# Reshaping a minibinder around a target tyrosine

A tyrosine on one of the target's strands offers a binder an aromatic ring, a hydroxyl group and an accessible stretch of backbone. It belongs to a Streptomycetaceae protein containing a bifunctional DNA primase/polymerase N-terminal domain, and our partner for it is a 74-residue helical minibinder. All structures and outcomes here come from computation, and none from experiment.

Target sequence: MDFSEPLDSPPSWVPASGHALRHAGVHFDAVRIAGLLAEDVAYRLMTYTDFQAGPIVRELSGRRYLYFLLPPSTAGAYRWPPGEARTLTRRSGRAAYVGVPAFEGLTWPLDWRSRPTRAMPFVEPGLLHPHVTEACAEHAEAAATQGG

Starting binder: MQEELSGFPRSERELISVLLIEAGHSITLESIIDVVIRKLRRMGRSRRFIRRARRALRRIVRRIRKQERRDLGQ

This is the structural model for those sequences.
């Protein structure tokens, strides 16, 4: 029952097929992180939450961004590591659009690294932020000791 | 976006989709089209392909605006 949410009652902002651009800051804010750092953050968050991390969209090409989807208007409450994590939200006179895949079918170049669930319709910013900060610090330390 | 791109071969639909998603972080919805078109021109795509892509992108942008109006209660 209840946790078949993507099949029975998907959020209004999830398209029925393929993928669609959605205005950041309307139904969600996003924190965008690239590559191996993003996967490290996702792993920490999913492990900590016993796989109840909330929605994470994954790009399958290019920089391989992950988009951690937060409740709207909440990303700005935190200071994210500059250059590593970019917030996408609604700002006066400025728009950002985030690609969102459907739950089923052919959705390339996007898919769900983690789906929204009834229990976790969004990633919790207060859980995400420490994991981002810790992962960034560890990656920076590793780069410094390997630098060169 | 699949419906608006259905007239393109798979590889072209994929290219436009990747560029569109990347351009979505632009300042305005209008600038998204210009960003995508500029990138296609830099890749050496033909004038005919660019004209078709621009028309499809305009339809996609119109759909996004309609969705925004519903989402914002307008």

Each trial mutates the working design, meaning the best binder so far.

## 1. I21Q

Binder I21, in helix 2, rests against target P109 and L110. With I21Q in the sequence, predicted affinity is far lower, and I21 stays. The model finds no reliable bound arrangement, perhaps because a polar amide suits this hydrophobic patch poorly.

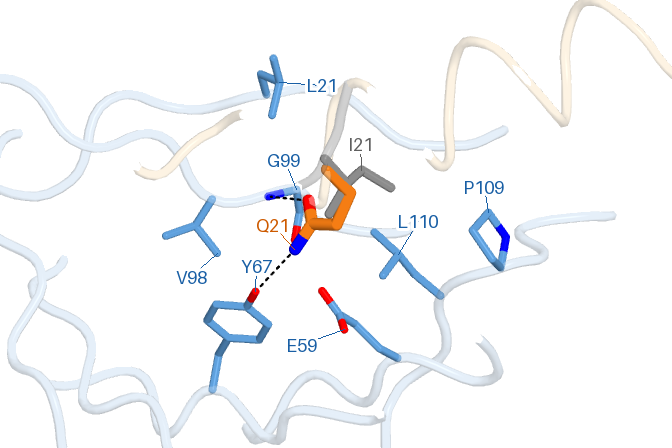
I21Q near target P109 and L110, with the old side chain gray, the new one orange and target residues blue. In every panel, a dashed line is a polar contact in that particular model; the text follows the consensus of the predictions, so the two can differ.

## 2. I21V

Valine shortens the same isoleucine by one carbon. By the model's reckoning, this variant is a weaker binder than the working design, and it is dropped. V21 touches target E59 and L110 but misses P109, suggesting that the patch is now underfilled.

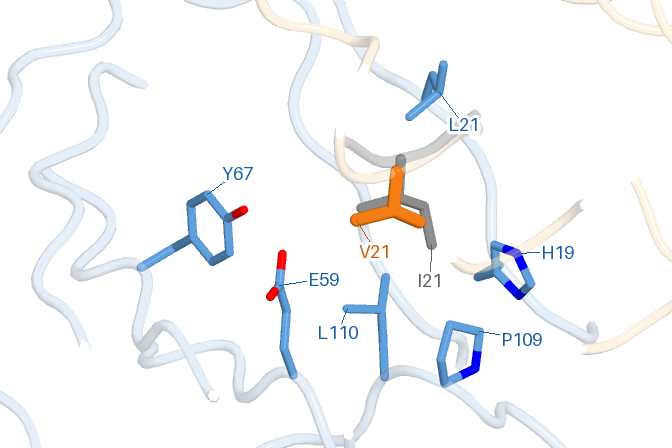
I21V with target E59, P109 and L110.

## 3. H25D

Binder loop residue H25 hydrogen-bonds to target R32 and Y67 and touches L88. The predicted call on H25D is little change in binding, so H25 remains. Aspartate forms salt bridges with target R32 and R86 but gives up Y67, and the gains and losses may cancel.

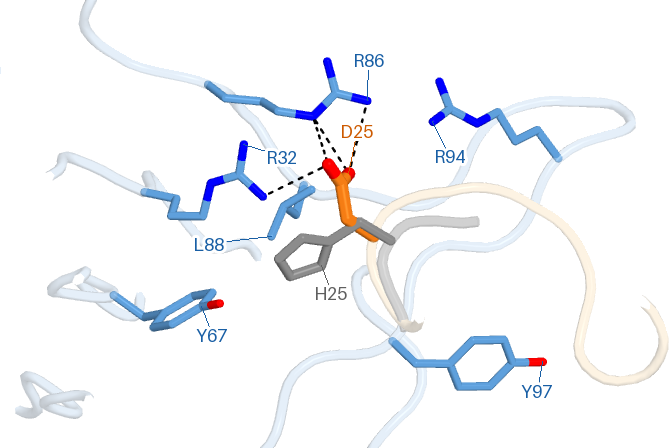
H25D with target R32, Y67, R86 and L88.

## 4. E68D

In helix 4, binder E68 touches target H23 and hydrogen-bonds to the target tyrosine, Y97. In the E68D variant, the modelled bond with the target is stronger, and the mutation is carried forward. D68 keeps both interactions and also nestles against Y97. The shorter side chain probably holds the same charge in a snugger fit.

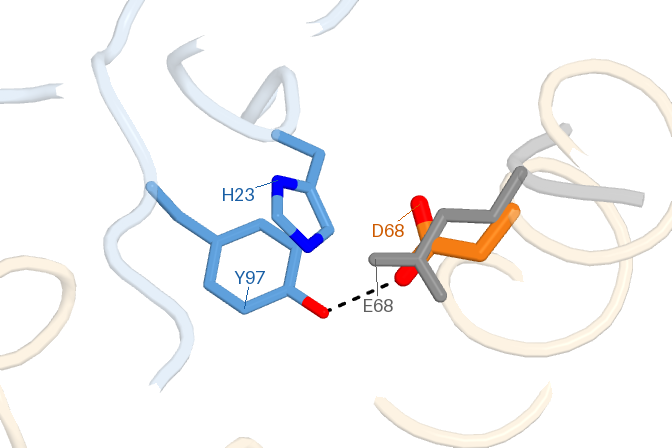
E68D with target H23 and Y97.

## 5. M1S, G24Y and L29W

Binder M1 touches target H19, G24 makes a backbone hydrogen bond with target Y97, and L29 leans on that tyrosine. With all three mutations, the binder is expected to hold the target far more loosely, and the set is discarded. No dependable docking emerges. The added rings may crowd Y97, though losing methionine could also contribute.

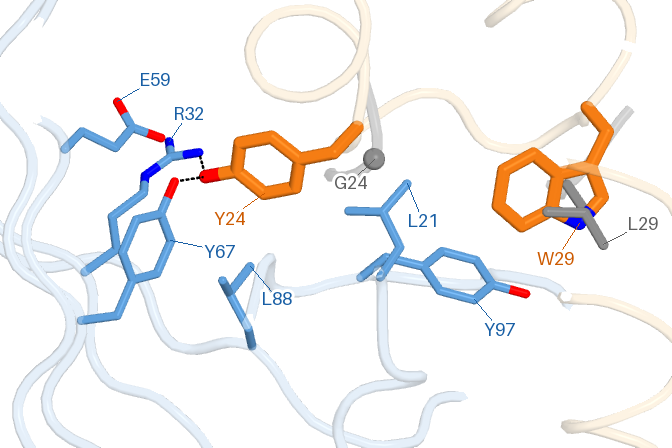
G24Y and L29W with target L21, Y67 and Y97.

## 6. S26D

Binder loop residue S26 only grazes target A95 and A96. According to the prediction, S26D binds better, and it joins the working design. D26 forms salt bridges with target R86, R91 and R94, plus a backbone hydrogen bond to R94. An acid plausibly suits this positively charged cluster. Nearby, binder I27 gains contact with target Y97 while I32 loses it.

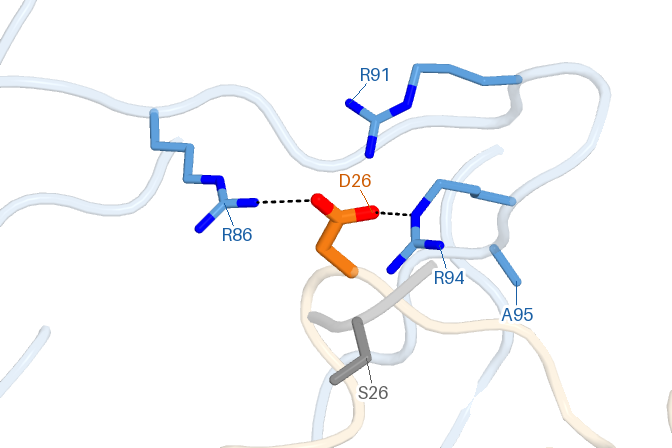
S26D with target R86, R91 and R94.

## 7. H25F, L29I and L72F

Binder H25 hydrogen-bonds to target R32 and Y67, L29 meets target Y97, and L72 touches target V26 and R90. Once these mutations are in, computed affinity is much lower, so none is kept. F25 lies against target R32, R86 and L88 without histidine's hydrogen bonds, I29 retains Y97, and F72 adds target H23. A bulky nonpolar ring may fit badly among arginines, but no single mutation can be blamed.

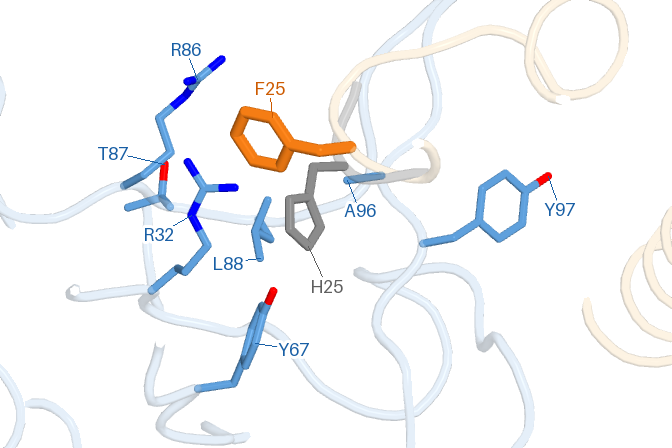
H25F with target R32, Y67, R86 and L88.

## 8. Q2N, E14R and D26V

Binder Q2 engages target S17 and G18, E14 lies against target W108, and D26 pairs with the arginine cluster. The model rates this variant a weaker binder, and the working design stands. N2 loses the hydrogen bond to S17, R14 still meets W108, and V26 forfeits the salt bridges. Given trial 6, removing that acid is a likely contributor.

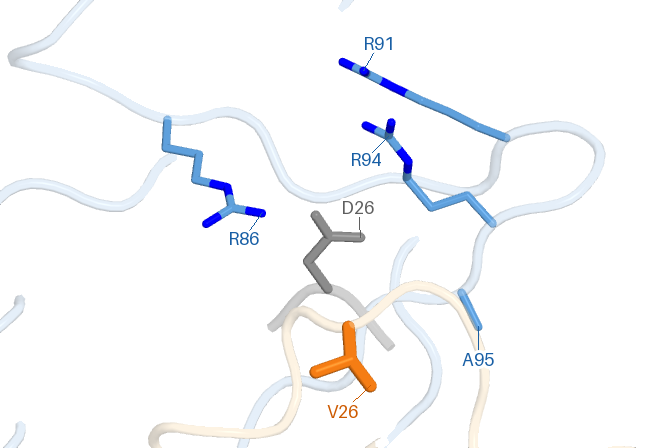
D26V with target R86, R91 and R94.

## 9. I21V, G24A and I27M

Binder I21 covers target P109 and L110, G24 bonds to the backbone of target Y97, and I27 touches Y97 and bonds to target A95's backbone. The predicted call is greatly reduced binding, and the trio is set aside. V21 again misses P109, and M27 only brushes its neighbors. A24 keeps its backbone bond and adds contact with target L21 and Y97, so the other two mutations are likelier causes.

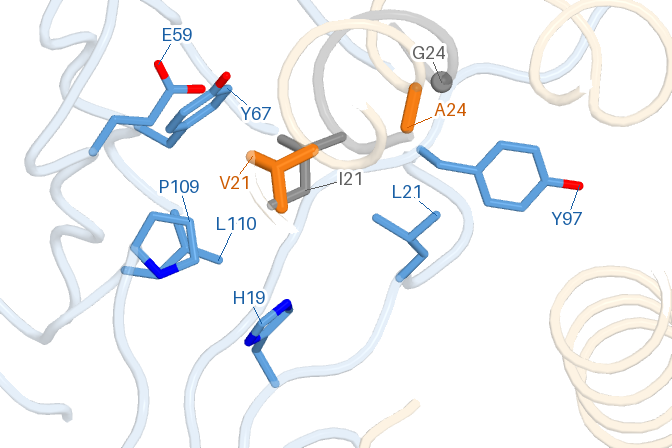
I21V and G24A with target L21, Y97, P109 and L110.

## 10. S17T, G24A and H25P

Binder S17 hydrogen-bonds to target H19, G24 to the backbone of target Y97, and H25 to target R32 and Y67. In this variant, the predicted association is stronger than in the working design, and all three mutations are adopted.

T17 rests against H19, and A24 again adds contact with target L21 and Y97. P25 sits against target Y67 and L88, with a backbone hydrogen bond to R86. Binder D26 now pairs with target R32 and R86, releasing its salt bridges to R91 and R94. Closer packing and a stiffer loop may explain the gain, but the credit belongs to the group.

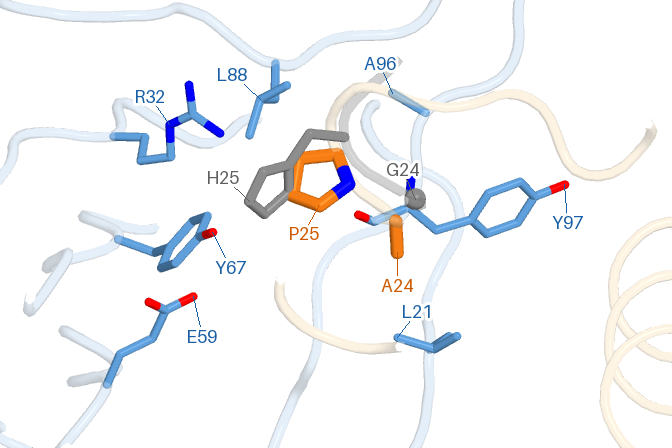
G24A and H25P with target L21, Y67, L88 and Y97.

## 11. I64T

In helix 4, binder I64 spans target L21 and Y97. With I64T, the binder is expected to bind about as before, so I64 is retained. T64 keeps Y97 and loses L21, suggesting some tolerance for a smaller branched side chain.

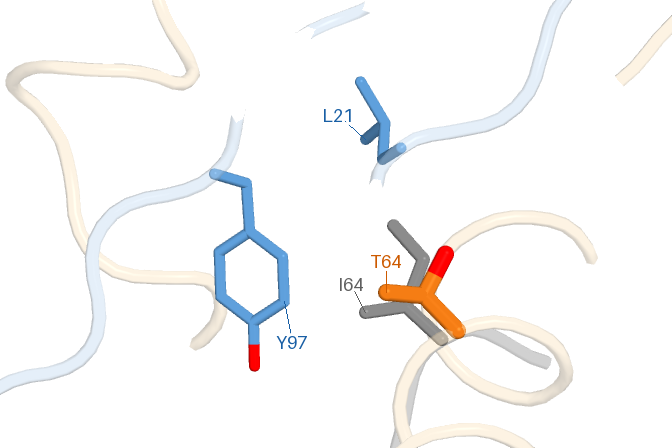
I64T with target L21 and Y97.

## 12. I64F

Phenylalanine replaces the same isoleucine beside target L21 and Y97. According to the prediction, I64F binds far worse, and it is rejected. F64 touches target A20 and L21 but leaves Y97. Since threonine preserves that contact and is tolerated, the ring may be too large to fit beside the tyrosine.

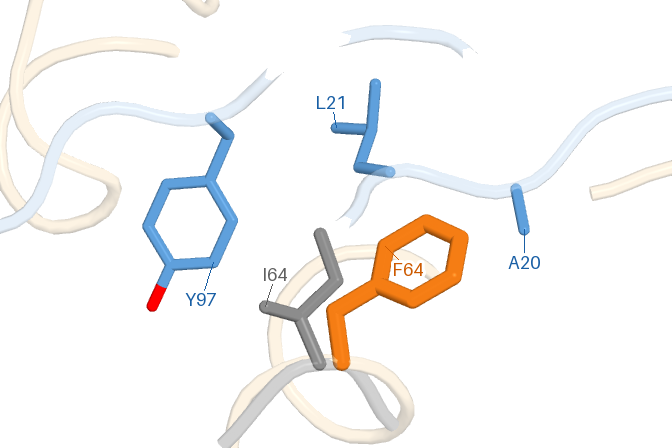
I64F with target A20, L21 and Y97.

## 13. I21V

In the current working design, binder I21 touches target H19 as well as P109 and L110. With I21V, predicted affinity is essentially unchanged, and I21 stays. V21 keeps only L110, but binder T17 picks up P109. That compensation may explain the difference from trial 2, where position 17 is serine: a mutation's effect can depend on its neighbors.

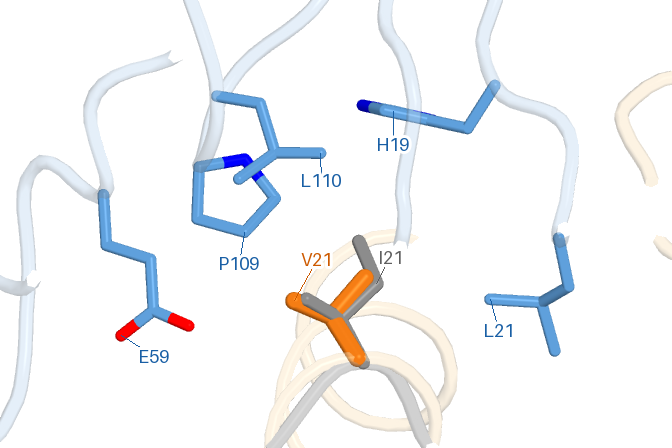
I21V with target H19, P109 and L110.

## 14. D71T

Binder D71, near the end of helix 4, touches target V26 and hydrogen-bonds to target H27. By the model's reckoning, D71T is about as good a binder as the working design, which remains in place. T71 only skims both residues, so these peripheral contacts apparently contribute little.

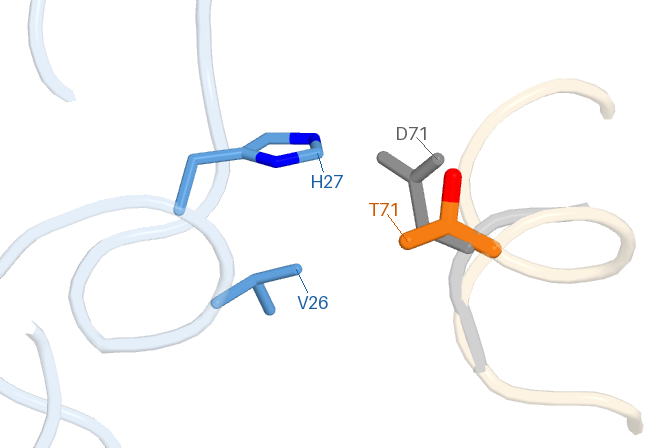
D71T with target V26 and H27.

## 15. T28P

Binder loop residue T28 makes only glancing contact with target R94 and A95. The predicted call on T28P is no real effect on binding, and it is not adopted. P28 has no lasting contact with the target, so probably little is gained or lost.

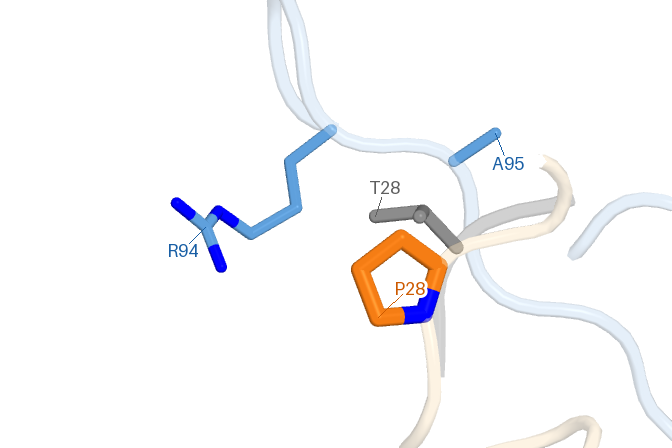
T28P with target R94 and A95.

## 16. G7F, I21V and I50V

Binder G7 and I50 have no consistent target partners, while I21 meets target H19, P109 and L110. In this variant, the computed bond is about as strong as in the working design, which is retained. F7 and V50 stay clear of the interface. V21 touches target E59 and L110, and binder T17 again covers P109, echoing trial 13.

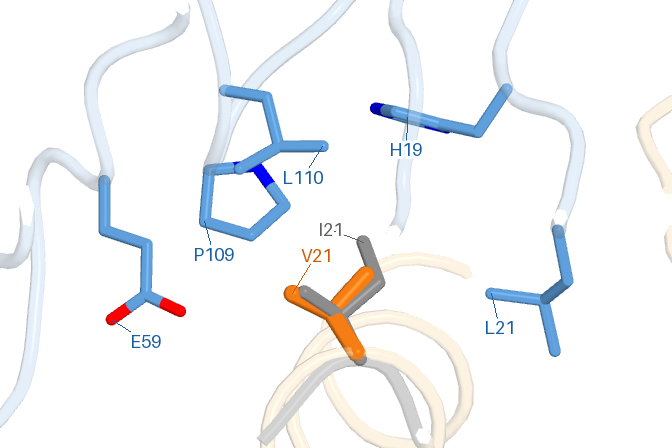
I21V with target E59, P109 and L110.

## The final design

The best design comes from trial 10 and carries S17T, G24A, H25P, S26D and E68D. Its interface is confidently modelled, and it is predicted to bind far better than the start.

Final binder: MQEELSGFPRSERELITVLLIEAAPDITLESIIDVVIRKLRRMGRSRRFIRRARRALRRIVRRIRKQDRRDLGQ

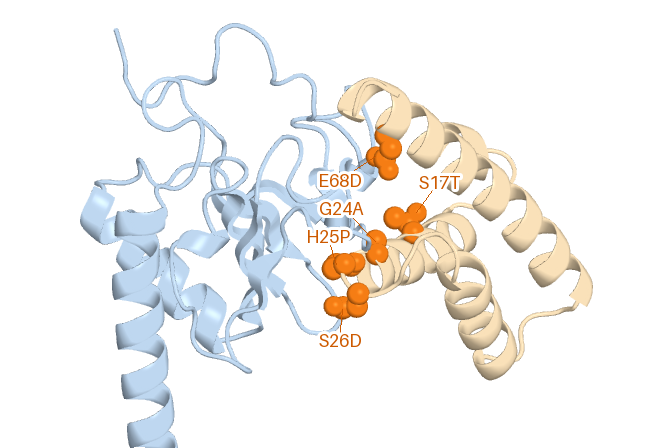
The final complex, with the target pale blue, the binder pale orange and side chains that differ from the start as orange spheres.

## What this target wants

The predictions favor a close fit around target Y97, supplied by binder A24, L29, I64 and the short acid D68. They also favor aspartate at binder position 26, facing the target's arginines. Alanine at 24 and proline at 25 do well in combination with threonine at 17.

Binder V18 and I21 cover the target's hydrophobic patch from W108 to L110. Position 21 does best with a branched nonpolar side chain, and valine appears sufficient when T17 covers P109. Binder positions 28 and 71 seem more forgiving.

The predictions argue against glutamine at binder position 21 and phenylalanine at 64. Large rings at 24, 25, 29 and 72, and methionine at 27, are also suspect, although each is tested only alongside other mutations.